The target was a thioesterase superfamily protein from Pseudomonadota. Its binding site combined helical residues (P24, Y25, F28, K49, V63, E69, M70 and I73), strand residues (K87 and P88) and loop residues (M1 and the like, listed below with the starting contacts).

Target sequence: MDLLRKAREEGGTVDLNALIEAIPYAKFLGITVDQKGTEITTVLNFEEKLIGNPVLPALHGGVIGALLEMTAIIQLAYDAKGDALPKPIDITVDYLRSGRPIDTYARARVTKHGRRVANVQVEAWQEDRMKPIAAAHGHFLLAPPPESTQDAAG

Starting sequence of the 88-residue minibinder: GIEKALKEVEYYKNKLMYYLKKYLALPDNDPKKEKIKKIVKKYRDKMQKAAEKLLEILRKSGKKYEGEVMNALIFAFMMLNRVEIWLQ

Predicted starting complex, target first:
Amino acid sequence: MDLLRKAREEGGTVDLNALIEAIPYAKFLGITVDQKGTEITTVLNFEEKLIGNPVLPALHGGVIGALLEMTAIIQLAYDAKGDALPKPIDITVDYLRSGRPIDTYARARVTKHGRRVANVQVEAWQEDRMKPIAAAHGHFLLAPPPESTQDAAG
Amino acid sequence: GIEKALKEVEYYKNKLMYYLKKYLALPDNDPKKEKIKKIVKKYRDKMQKAAEKLLEILRKSGKKYEGEVMNALIFAFMMLNRVEIWLQ
Repeated sequence: MDLLRKAREEGGTVDLNALIEAIPYAKFLGITVDQKGTEITTVLNFEEKLIGNPVLPALHGGVIGALLEMTAIIQLAYDAKGDALPKPIDITVDYLRSGRPIDTYARARVTKHGRRVANVQVEAWQEDRMKPIAAAHGHFLLAPPPESTQDAAG
Repeated sequence: GIEKALKEVEYYKNKLMYYLKKYLALPDNDPKKEKIKKIVKKYRDKMQKAAEKLLEILRKSGKKYEGEVMNALIFAFMMLNRVEIWLQ
């Protein structure tokens, strides 16, 4: 709750850079946001510590998974009307190819936005958007709407 | 050193997981829920401090990370993020 509220400007717009700067995990991994209008792209800025397999070399799968999950949460937070961040119910990651030791990009698409649950698909890519290195599908529990329908009816 | 700091992260991770499971299993109106929530926050803070300490030790050691230590850091920070969201 506090993270999203602190990132929300007076007009109700979420400052995505402020939001991601307040997430210790994003700072640890070097994840930033590049926003062009309503189009949100997260960036995993390569650092040597992100290498999981030094022989290939390849990025750590857990880091790529974190990028995918965080991207879904950021997209839903951008769309959110309330101040609570969405809660991940599940996320399934498909690792399509090894991540090379270079910058990685990700983008989410909300495939269904129900009242209580959102379905989000996320793809991560490096040099070619059409050849993702990983994809994820997840379900997220949305914050309940403001308490305006709860009365004495119980 | 590194091995002691890693054990500390693992200890608080296990405590955090145990109490988070208890918190989530309680009904929303259970009077014990606020007490368990405070315990979860306590171990969240302790695990965060342990993870940051381990990261600092690794930075001072010249930035050569063993995969197992990096796995523990990734998991710890992912858990911190999820706990924060679940305690909203």

The loop residues of the target site were M1, I23, H60, A84, L85 and P86. The starting binder met the target mainly through its third helix, with further contacts from the second helix and from loops. All structures were modelled, so every effect on binding described here is a prediction, not a measurement. Each variant was compared with the parent sequence, meaning the best design up to that point, and all replacements were made in the binder.

## Variant 1: R82S

R82, in the third helix, formed a salt bridge with target E69. Replacing it with serine was predicted to be deleterious, and the starting design remained the parent sequence. The variant could not be placed on the target with confidence. Serine is short and uncharged, so loss of the ion pair was the likely cause.

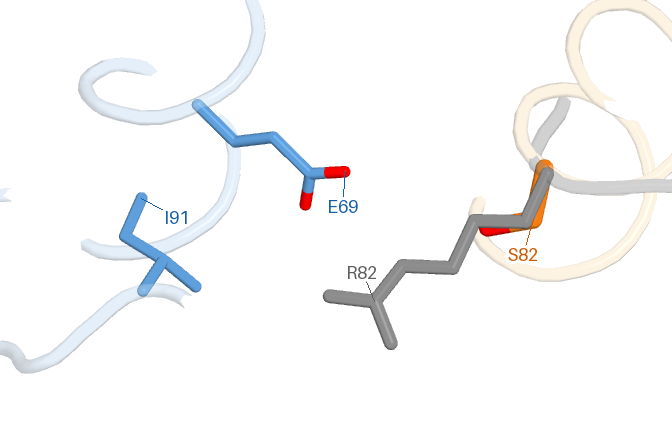
R82S near target E69 and I91, with the old side chain in gray, the new one in orange and target residues in blue. In every panel, a dashed line is a polar contact in that particular model; the description keeps to bonds found in a majority of the models.

## Variant 2: I85V/Q88F

Binder I85, late in the third helix, lay against target L85 and K87. The terminal Q88 touched target M1, A84 and L85 and hydrogen-bonded to the backbone of that leucine. The double variant was less likely to bind, by the model, and was dropped. No reliable binding mode emerged. Valine offers less nonpolar surface and phenylalanine has no hydrogen-bonding amide, but the two effects could not be separated.

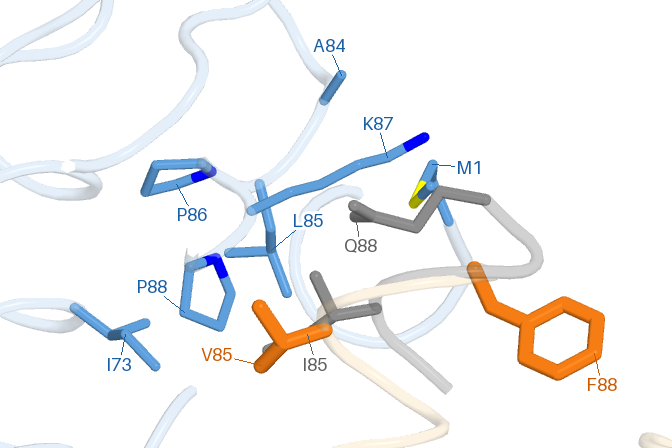
I85V/Q88F beside target M1, I73 and residues A84 to P88.

## Variant 3: E84D

E84, in the third helix, had no persistent contact with the target. With aspartate in its place the modelled interface improved, and this variant became the parent sequence. D84 rested against target M1, while binder N71 lost its packing against target H60 and binder I74 lost contact with target G62. The shorter acid may have fitted better beside the target's amino terminus, although these small shifts did not clearly explain the gain.

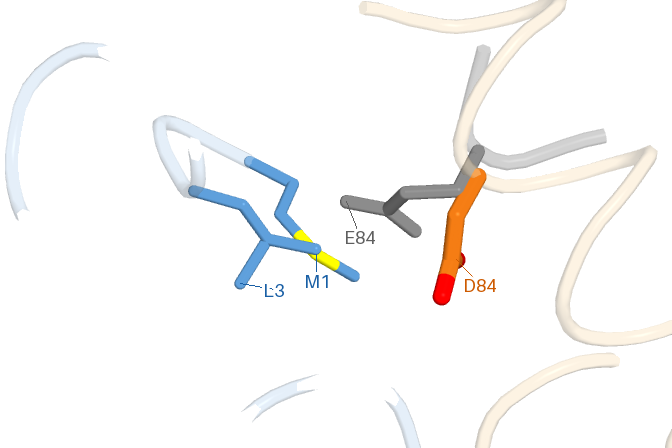
E84D near target M1 and L3.

## Variant 4: N71M/L73T/F77W

All three positions lay in the third helix. N71 hydrogen-bonded to target H60, L73 touched target F28, and F77 sat against target P24, Y25 and F28. The variant was expected to be a weaker binder and was not kept. Its position on the target was uncertain. Removing a polar partner for the histidine, shrinking the leucine or enlarging the ring could each have contributed.

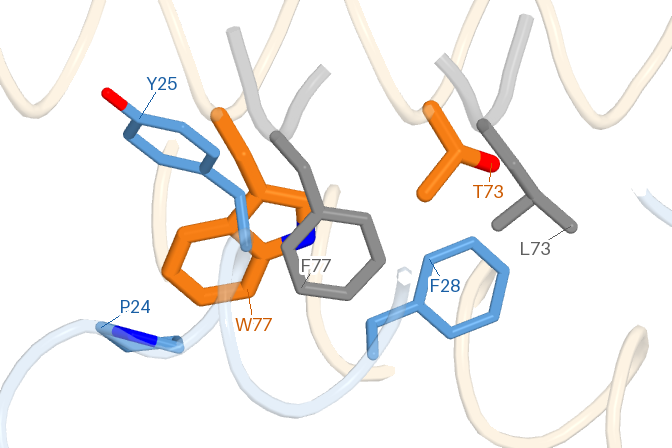
F77W and L73T beside target P24, Y25 and F28.

## Variant 5: L55E

L55, in the second helix, packed against target F28. Glutamate here was predicted to be beneficial and was carried forward. E55 still touched target F28 and added a salt bridge to target K49. Its methylene groups probably preserved enough nonpolar contact with the ring while its carboxylate paired with the lysine.

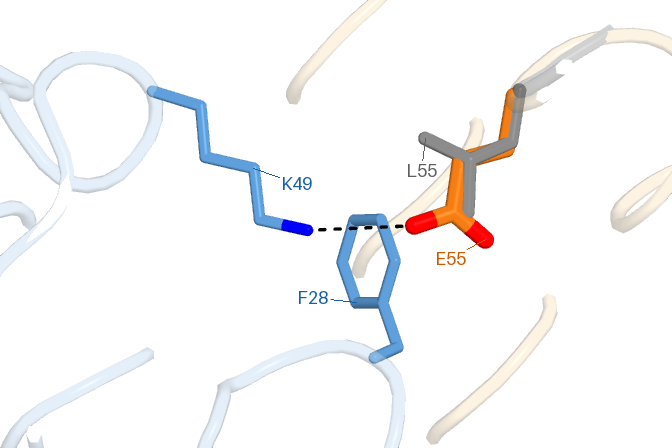
L55E with target F28 and K49.

## Variant 6: Y65E/N71Y/W86L

Y65, in the loop before the third helix, lay against target K49. N71 held its hydrogen bond to target H60, and W86 only grazed target K87. The modelled interface deteriorated sharply, and the parent sequence was retained. E65 made little contact with the lysine, L86 remained marginal, and Y71 packed against target H60 without the hydrogen bond. Losing that bond was a plausible cause, though it was not tested alone here.

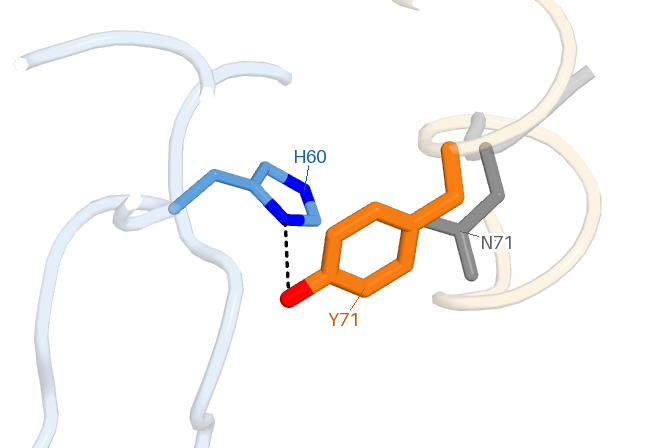
N71Y beside target H60.

## Variant 7: R44F/K64N/M78F

R44, in the second helix, brushed target P24. The loop residue K64 formed a salt bridge with target E48, and M78, in the third helix, packed against target Y25. This combination was much less likely to bind, by the model, and was discarded. No dependable complex was obtained, so the loss could not be assigned to one replacement. Removing two positive charges, one of them paired with the target, may have played a part.

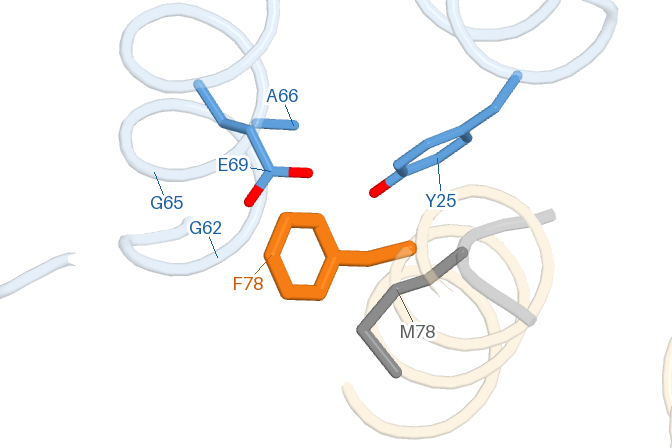
M78F among target Y25, G62, G65, A66 and E69.

## Variant 8: I85L

In the parent sequence, binder I85 packed against target K87. Leucine was predicted to be neutral, so isoleucine stayed. The new side chain touched target L85 and P88 instead. One aliphatic residue had apparently substituted for another of the same size, exchanging contacts without a net gain.

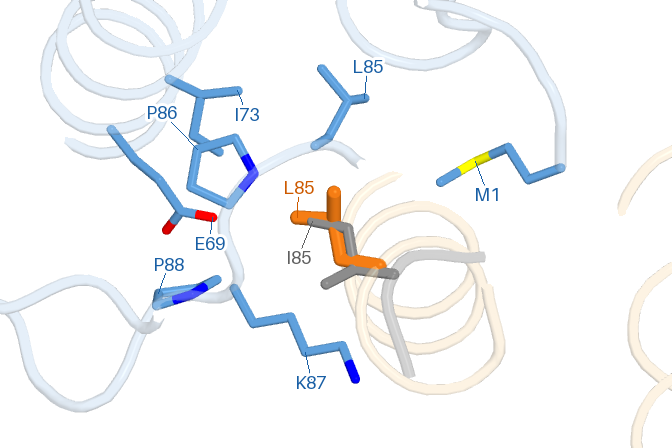
I85L near target M1, E69, I73 and residues L85 to P88.

## Variant 9: I85Q

The same isoleucine, lying against target K87, was next replaced with glutamine. The result was expected to be a much weaker binder and was set aside. Q85 still reached target K87 and also touched target P88, so contact as such had not been lost. Given the tolerance for leucine, the likely cost was placing a polar amide on a largely nonpolar patch with no hydrogen bond to compensate.

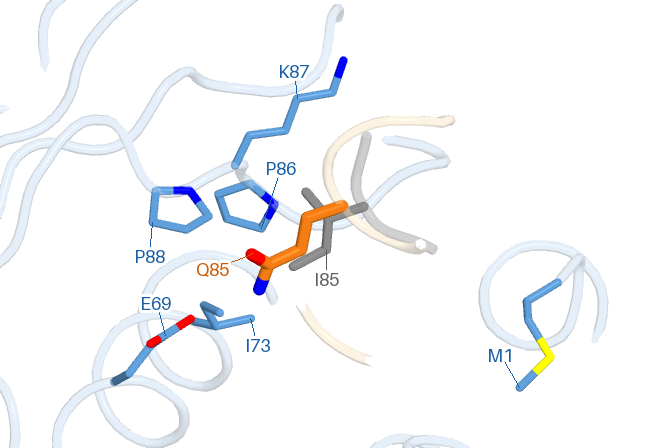
I85Q near target M1, E69, I73, P86, K87 and P88.

## Variant 10: N71K

N71, the hydrogen-bond partner of target H60, was changed to lysine on its own. The replacement was predicted to be deleterious and was not adopted. K71 made no lasting contact with the target, and the binder took up a different orientation. Together with the methionine and tyrosine variants, this suggested that the compact amide helped to set the binder's position against the histidine.

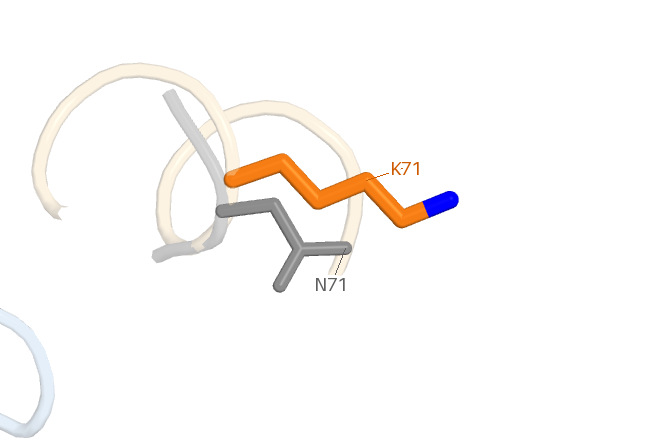
N71K, with the old binder superimposed on the new pose and no target residue near enough to be drawn.

## Variant 11: L73F/R82Y

Binder L73 rested on target F28, and R82 was paired with target E69. With aromatic residues at both positions, the modelled interface deteriorated greatly, and the parent sequence stood. The model found no convincing placement. Tyrosine, like serine, could not supply the charge for the salt bridge. Phenylalanine may also have crowded target F28, but its share of the loss was unknown.

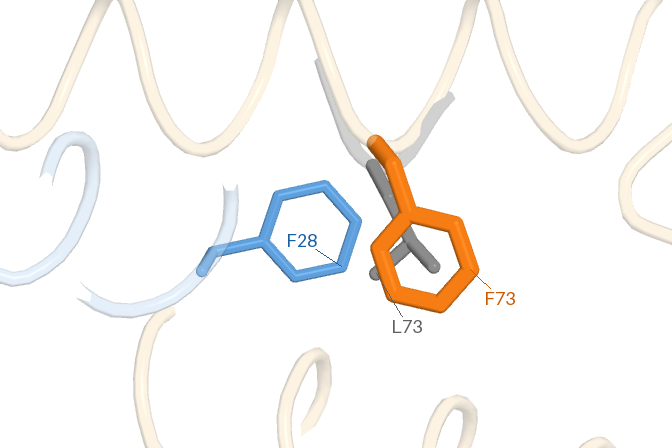
L73F beside target F28.

## Variant 12: M78F/N81Y

M78 and N81, about a turn apart on the third helix, both packed against target Y25. The variant was more likely to bind, by the model, and became the parent sequence. F78 kept the contact with target Y25, while Y81 lay against target Y25, E69 and M70 and hydrogen-bonded to E69. The tyrosine probably helped by combining a broad packing surface with a hydroxyl for the carboxylate, although neither replacement was tested alone. M78F had also appeared in variant 7, so it was evidently acceptable in at least one context.

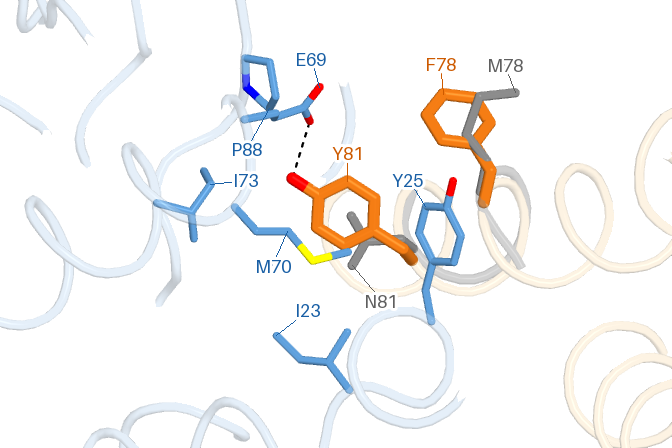
N81Y and M78F among target I23, Y25, E69, M70, I73 and P88.

## Variant 13: F77Q

F77 sat against the patch formed by target P24, Y25 and F28. Glutamine was predicted to be strongly deleterious, and phenylalanine was kept. The complex could no longer be modelled with confidence. A flexible polar side chain was presumably a poor substitute for a ring packed against a proline and two aromatic residues.

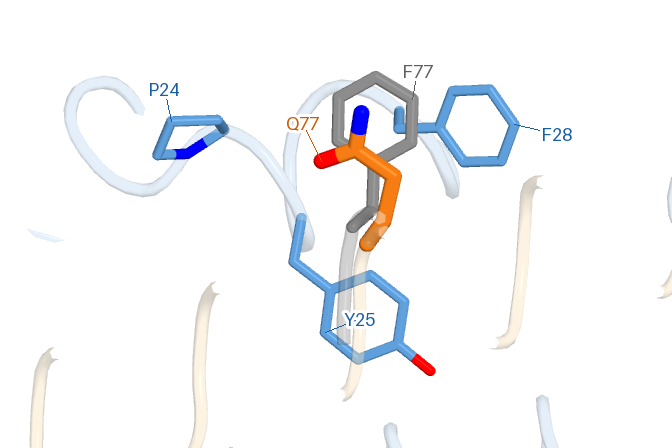
F77Q facing target P24, Y25 and F28.

## Variant 14: E55Q/K64Y/D84M

E55 touched target F28 and formed the salt bridge with target K49. K64 now only skimmed target E48, and D84 lightly touched target M1 and P24. The variant was expected to be a far weaker binder and was abandoned.

Q55 retained the contact with target F28 but lost the salt bridge, Y64 lay against target K49, and M84 reached target L3 and I23. Elsewhere, binder I74 and I85 gained contacts with target V63 and L85, respectively, whereas binder M70 lost target F28 and binder F77 lost target P24. The added packing apparently did not offset the missing ion pair and the loosened aromatic patch, though no single replacement could be blamed.

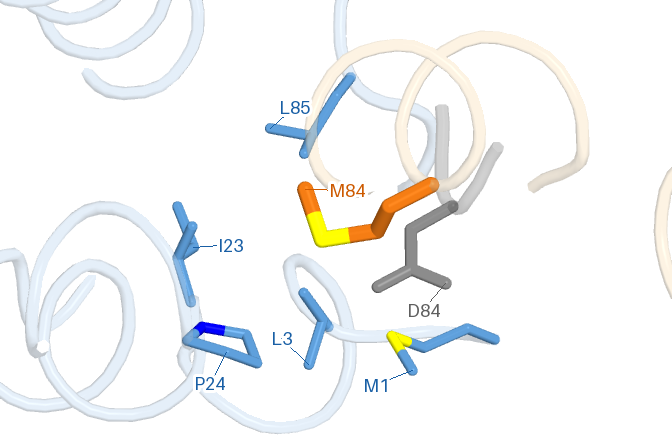
D84M among target M1, L3, I23, P24 and L85.

## Variant 15: Y65D/L80I/I85L

In the current parent sequence, Y65 no longer contacted the target consistently. L80, in the third helix, grazed target P24, and I85 packed against target K87 and P88. The modelled interface improved, and all three replacements were kept. D65 remained out of steady contact, I80 stayed marginal, and binder L85 packed against target L85 and P88. These contacts did not explain the gain, particularly as I85L alone had been neutral in an earlier background.

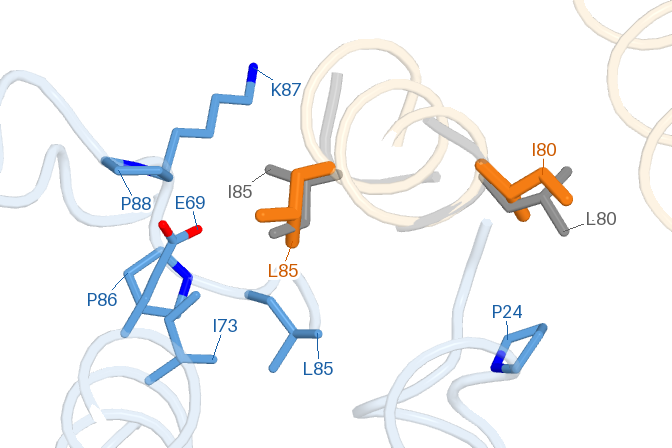
I85L and L80I near target P24, E69, I73 and residues L85 to P88.

## Best design and preferences of the target

Variant 15 was the best design overall and carried L55E/Y65D/M78F/L80I/N81Y/E84D/I85L relative to the start. Its interface was modelled with confidence, and it was expected to be a much stronger binder than the starting design.

Final sequence: GIEKALKEVEYYKNKLMYYLKKYLALPDNDPKKEKIKKIVKKYRDKMQKAAEKLEEILRKSGKKDEGEVMNALIFAFFMIYRVDLWLQ

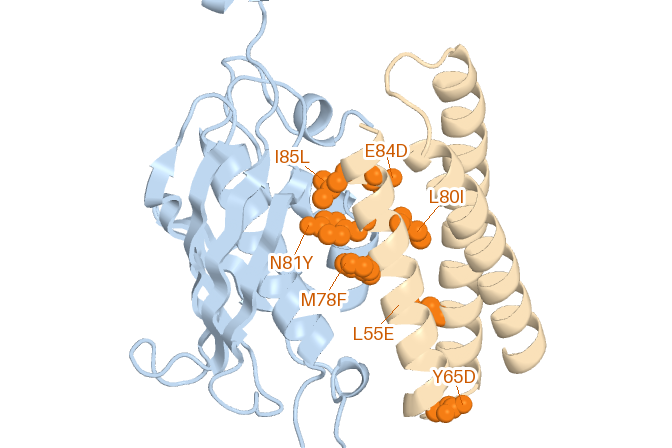
The whole final complex, with the target in pale blue, the binder in pale orange and side chains that differ from the start as orange spheres.

The predictions favored a nonpolar helical face over target P24, Y25 and F28. Binder F77 lay at its center, supported by M70, L73, I74 and F78. Binder position 85 suited leucine or isoleucine against the target segment from L85 to P88.

Around this face, the predictions favored matched polar groups on the binder: R82 for target E69, E55 for target K49 and N71 for target H60. The best design also used Y81 to pack and hydrogen-bond at target E69, and Q88 to reach the backbone of target L85, although neither was varied alone. Aspartate was preferred to glutamate at binder position 84.

The changes to avoid, by the model, were glutamine at binder position 77 or 85, loss of the positive charge at 82 and replacement of N71 with a longer side chain. Changes at binder positions 64 and 73 appeared only in unfavorable combinations, so the case against them was less certain.